Student: How does a binder grip a helical surface made mostly of leucines, isoleucines, alanines and threonines, with charged residues around its edges? Here is the case I have in mind.

The target, a GrpE protein homolog from Tremellomycetes: MFASRLLRAISRPTSSIRSTPTSNSTSSVLLGSRRWNSSDAAKQAEEEKINKAADKVDSAAEEVTKKVAELETQVKELKSALTYGKADFINLQKRTDQEKITAREYAIQKFAQDLLPTVDILSTALKYVPQPIPSENTALTALFSGVQMTRSELLKTLSRHGVVEFDPTGEKFDPNVHEAMFQAPIPGKEAGTVFETQKSGFMLKGRTLRPAQVGVVQDTS

The starting design, a 64-residue minibinder: DKEQIRKVYEALVEFDERLAKIAKDRDDDDDDDDDDDDDDDPRRFLRRLLRVMKDNKEIAAKAL

Tutor: It has to cover nonpolar surface closely without stranding polar groups away from water. This binder offers two helices for the job. Residues numbered 100 and above here are the target's, and lower numbers are the binder's. All structures and binding outcomes we discuss are computed, not measured.

Student: The starting sequence is our working design, then. What does F15H+R18L+D39V do?

Tutor: It is predicted to be severely damaging. In the working design, F15 rests against T118 and L122, R18 lies along P117, T118 and I121, and D39 grazes R160. The variant has no reliable placement, so its contacts are unknown. Histidine may be too polar for position 15, but the mutations cannot be separated.

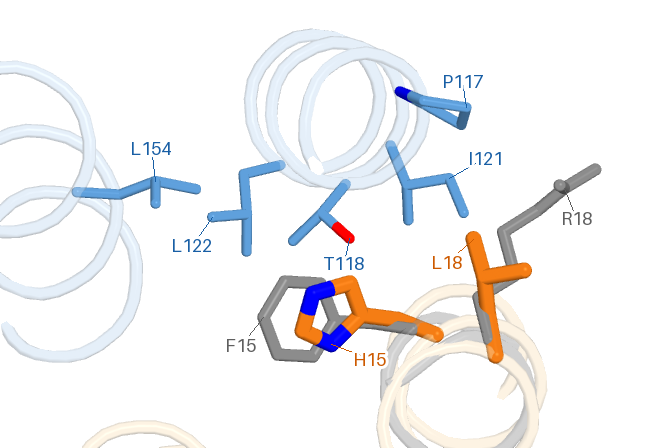
Binder mutations F15H+R18L near target P117, T118, I121 and L122, with old side chains gray, new ones orange and target residues blue. Only one of the repeated predictions is pictured each time, with dashes for its possible hydrogen bonds; some don't hold up in repeat predictions, and the text doesn't count them.

Student: What about K7L+I22Y+D40P?

Tutor: The calculation strongly disfavors it and settles on no clear binding arrangement. K7 normally meets Y128, I22 touches D114 and L115, and D40 forms a salt bridge with R160. Tyrosine could crowd position 22, and proline removes a charge and could distort the second helix.

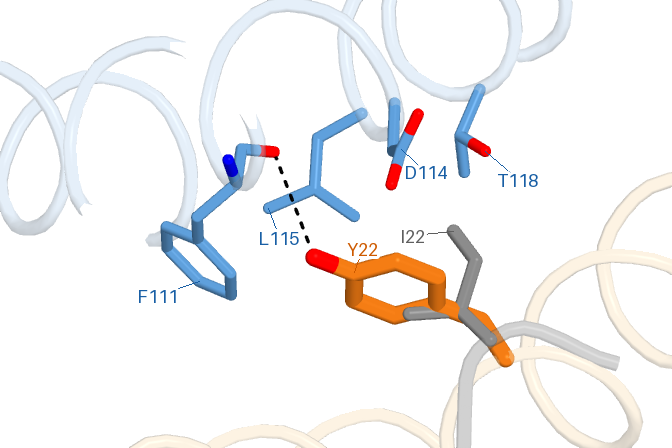
I22Y beside target F111, D114, L115 and T118.

Student: And D39S+N56D?

Tutor: The predicted effect is sharply negative, with no trustworthy complex. D39 has little contact to lose, whereas N56 hydrogen-bonds to T150 and the backbone of G146. Aspartate cannot donate a hydrogen bond as the amide can, and its charge is costly to bury, so I suspect N56D, though it is not isolated.

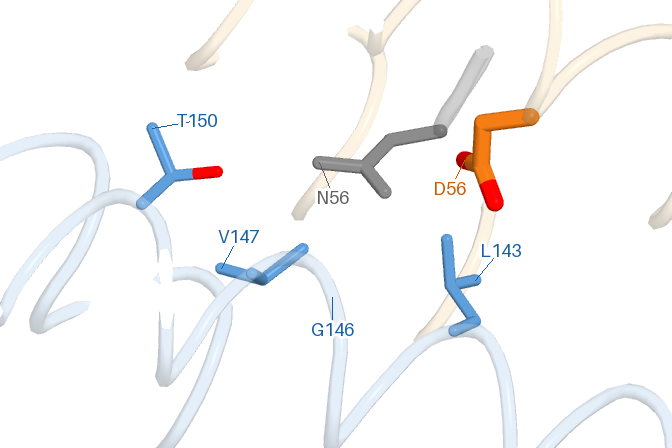
N56D, with the variant laid onto the earlier design's pose, near target L143, G146, V147 and T150.

Student: How does F15Y+R18Y fare?

Tutor: It is heavily disfavored by the calculation, and its position on the target is uncertain. Both original residues touch T118. A hydroxyl on the ring at 15 may lack a partner near L122, and a rigid ring at 18 may not follow the surface as arginine does.

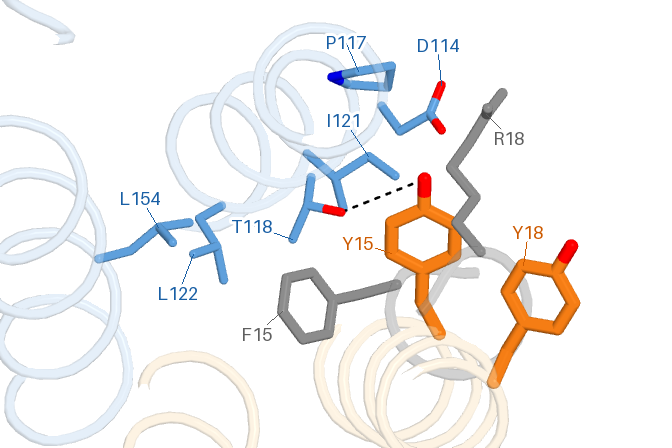
F15Y+R18Y near target P117, T118, I121 and L122.

Student: What happens with V8I alone?

Tutor: That is predicted to be damaging. I8 keeps valine's contacts with A125, Y128 and L143 and reaches V129, but A11 loses A125 and I59 loses A142. The extra carbon seems to prop the binder away from the target, so a local gain can cost contacts elsewhere.

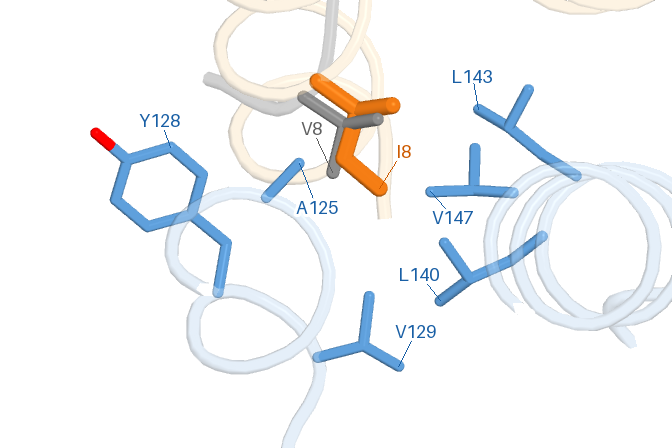
V8I among target A125, Y128, V129 and L143.

Student: What about K7H+F15M+D39H?

Tutor: The predicted effect is negative. H7 still meets Y128, M15 adds I121 to T118 and L122, and H39 only brushes R160 and H161. Although I5 gains L140, V8 loses A125 and Y128, and A11 loses A125. The first helix apparently sits differently, though no single mutation can be blamed.

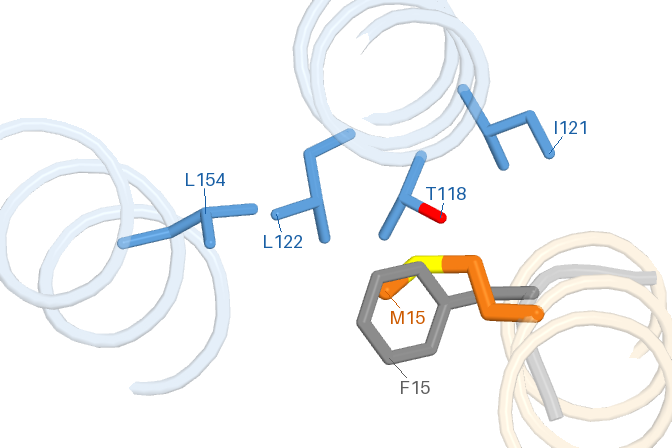
F15M with target T118, I121, L122 and L154.

Student: And I59L, which only moves a branch?

Tutor: The calculation disfavors it. Leucine touches A142 and L143 just as isoleucine does. Elsewhere I5 gains L140 and N56 gains V147, while R18 loses I121. These shifts do not clearly explain the result; isoleucine's shape may simply fit better.

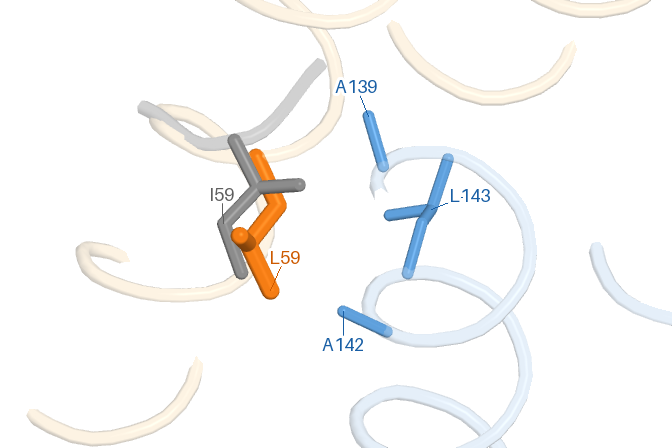
I59L next to target A139, A142 and L143.

Student: How about Q4L+V8T+I22T?

Tutor: It is predicted to be very damaging, and no dependable complex emerges. Q4 originally rests on P130, while V8 and I22 reach L143 and L115, respectively. Each threonine brings a hydroxyl to a nonpolar contact, a plausible cost, though Q4L may also contribute.

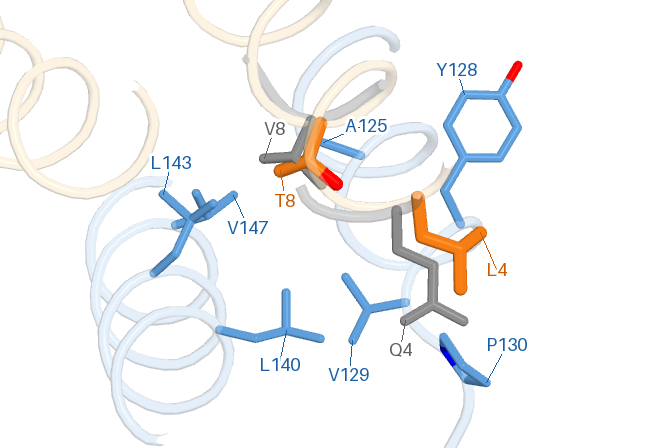
V8T+Q4L near target A125, Y128, P130 and L143.

Student: What does F15Y+R18K give?

Tutor: A strongly negative predicted effect, again without a credible placement. Lysine keeps the charge and flexibility of R18 along P117, T118 and I121, yet fares badly too. F15Y is common to this variant and F15Y+R18Y, which casts suspicion on its hydroxyl, but position 18 may instead need arginine specifically.

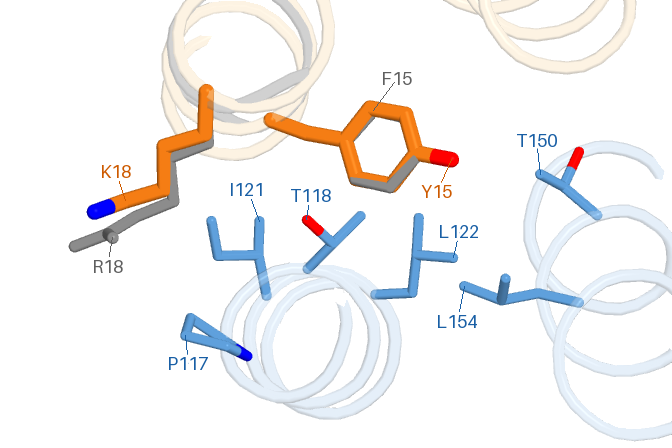
F15Y+R18K near target P117, T118, I121 and L122.

Student: And L12S+L46M?

Tutor: The calculation disfavors it by a wide margin. L12 covers V147, whereas S12 makes no consistent contact with the target. M46 retains leucine's contact with F111, and elsewhere Q4 gains L140 and V8 loses Y128. Uncovering V147 is the likelier cause, although methionine's share is unknown.

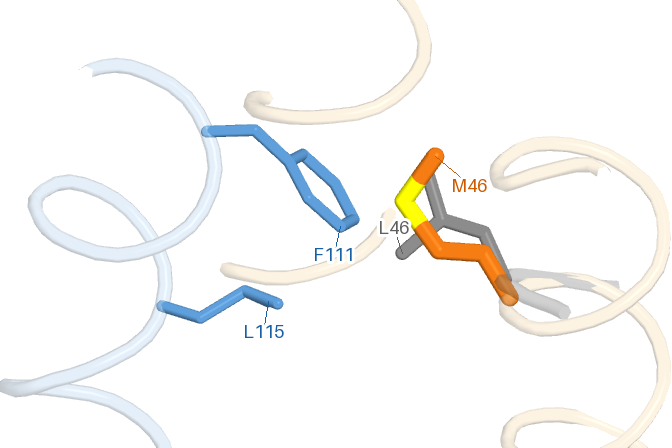
L46M beside target F111 and L115.

Student: What about K7E+D40A?

Tutor: It is predicted to be highly damaging. E7 still lies against Y128. A40 gives up the salt bridge with R160 and scarcely reaches H161, but D39 takes over that bridge, and R18 loses I121. The contacts hardly account for so large a drop; the charge reversal at 7 might matter.

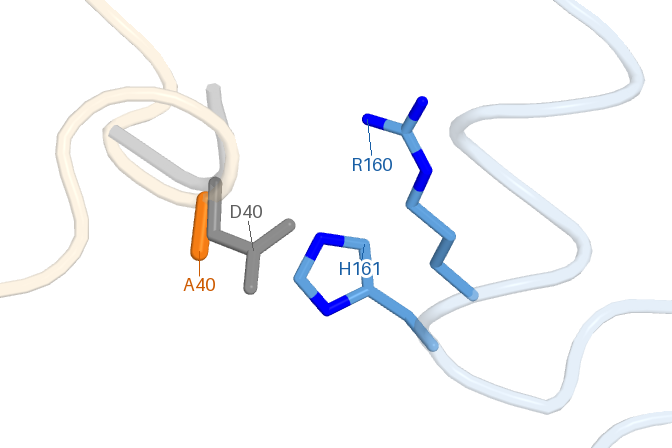
D40A near target R160 and H161.

Student: How does I22D+D39H+L49Q do?

Tutor: Its predicted effect is severely negative, and the binding arrangement is unresolved. Aspartate at 22 would put a negative charge beside D114 and against nonpolar L115. L49 only skims T150 and L154, and D39 skims R160, but glutamine at 49 could also disturb the binder's own core.

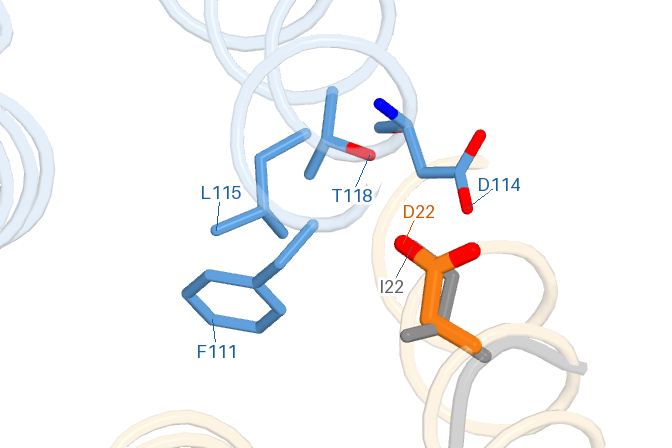
I22D near target F111, D114, L115 and T118.

Student: What happens with P42Q?

Tutor: It is predicted to be advantageous, and becomes the working design. Q42 lies against F111 as proline does. R18 loses I121, and D40 loses both H161 and its bridge with R160, so that bridge appears dispensable. The contacts do not explain the gain; perhaps replacing proline lets the second helix settle better.

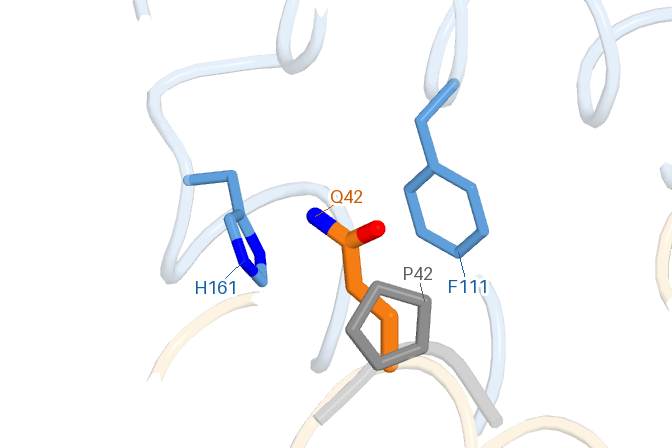
P42Q with target F111 and H161.

Student: On that background, what about Q4Y+A11L+R26V?

Tutor: The calculation favors it, so all three mutations are carried forward. Y4 keeps P130 and adds Y128 and L140. L11 extends from A125 to I121 and T124, and V26 holds F111 without arginine's charge. I5 gains L140, R18 regains I121 and I22 reaches F111, while V8 loses Y128. Broader nonpolar coverage probably helps, but the credit belongs to the set.

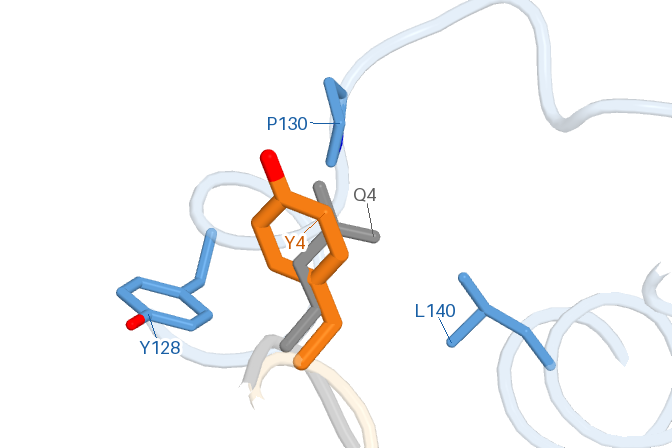
Q4Y beside target Y128, P130 and L140.

Student: And F15L by itself?

Tutor: The predicted effect is negative. L15 keeps T118 and L122 and adds I121, and M53 gains L122. However, L12 loses V147, R18 loses T118 and I22 loses L115. I infer that the phenyl ring helps seat its neighbors along the helix, which fits the methionine variant too.

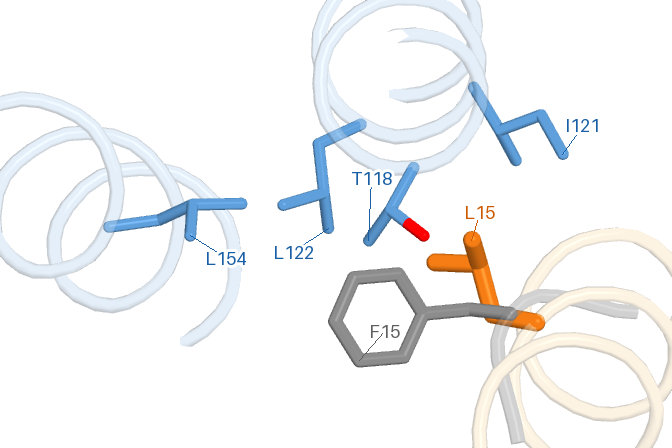
F15L with target T118, I121, L122 and L154.

Student: What does V8T+L11Q do?

Tutor: It is strongly disfavored by the calculation. T8 still touches L143, and Q11 keeps I121 and A125 while trading T124 for Y128. D1 gains a hydrogen bond to N137, but Y4 and I5 both lose L140. Polar groups can reach this surface, yet probably pay too much for leaving water.

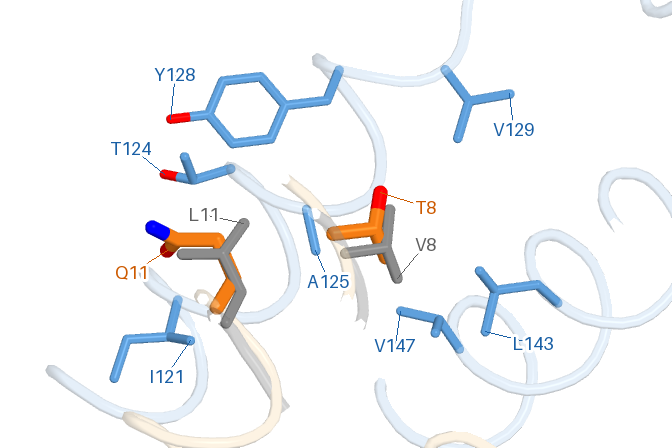
L11Q+V8T near target I121, T124, A125, Y128 and L143.

Student: How about D38V+D39Y?

Tutor: The pair is predicted to be advantageous and joins the working design. V38 gives up a salt bridge with R104 and only grazes R104, A107 and I108. Y39 rests on A107, where D39 has no stable contact. D29 also gains a salt bridge with K110, and Q42 a hydrogen bond to the backbone of A107. Trimming charge from this very acidic stretch may let it lie closer, though neither mutation is isolated.

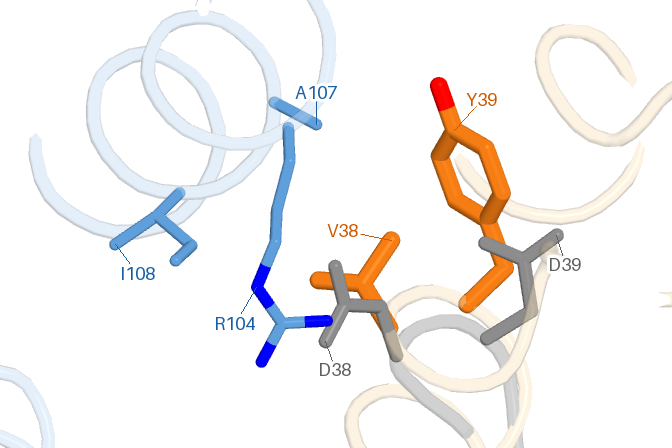
D38V+D39Y near target R104, A107 and I108.

Student: And L12I?

Tutor: It is predicted to be tolerated, with essentially no change, so the working design keeps leucine. I12 only brushes L143 and V147, where L12 makes a fuller contact with V147. R48 also moves away from the like charge of R160, which might offset the looser fit.

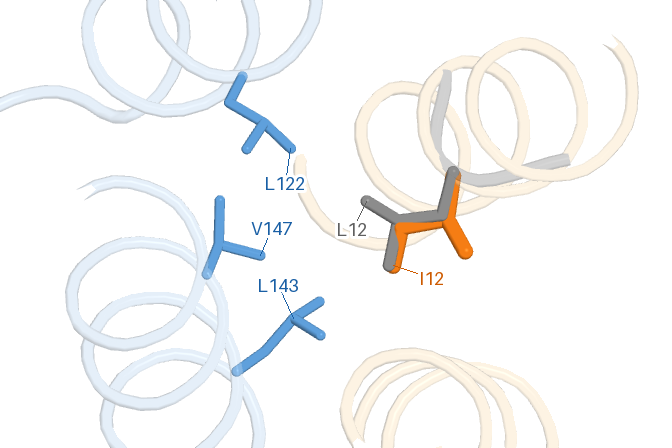
L12I near target L122, L143 and V147.

Student: Which design is best overall?

Tutor: The one carrying Q4Y+A11L+R26V+D38V+D39Y+P42Q. It is predicted to bind far better than the start, and its interface is modelled with confidence.

Its sequence: DKEYIRKVYELLVEFDERLAKIAKDVDDDDDDDDDDDVYDDQRRFLRRLLRVMKDNKEIAAKAL

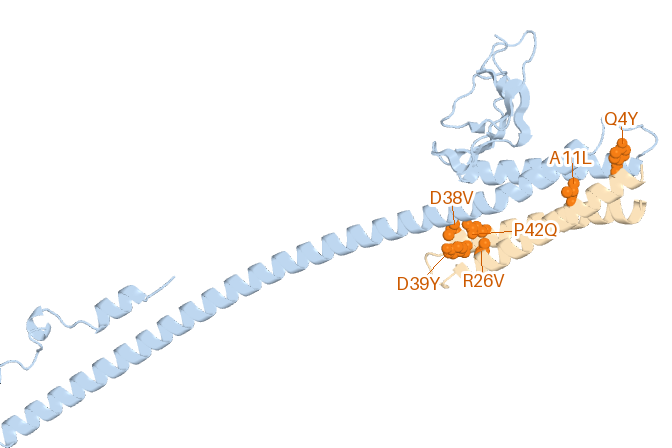
The whole final complex, with the target pale blue, the binder pale orange and side chains that differ from the start as orange spheres.

Student: So what does this target want from a binder?

Tutor: The predictions favor close nonpolar coverage by both helices. On the first, that means an aromatic residue at 4 over Y128, P130 and L140, a compact valine at 8 against A125 and L143, and leucine at 11 across I121, T124 and A125. Position 12 suits leucine or isoleucine near V147, and 15 prefers phenylalanine against T118 and L122. R18 stays along P117 to I121, though it is never varied alone.

Around F111, the favored design gathers I22, V26, F45 and L46, with glutamine rather than proline at 42 and Y39 on nearby A107. Farther along the second helix, it keeps the N56 amide bonded to G146 and T150, and isoleucine at 59 against A142 and L143. Its salt bridges lie at the edges: D29 with K110, D37 with R104 and R48 with E153.

The calculation disfavors extra bulk at 8, and leucine at 15 or 59. It also disfavors the variants that put polar or charged groups at 8, 11, 12, 15 or 22, or aspartate at 56, although these all carry other mutations. Avoid choosing a side chain just because it touches more target residues, since the predictions favor it only when the rest of the interface stays well seated.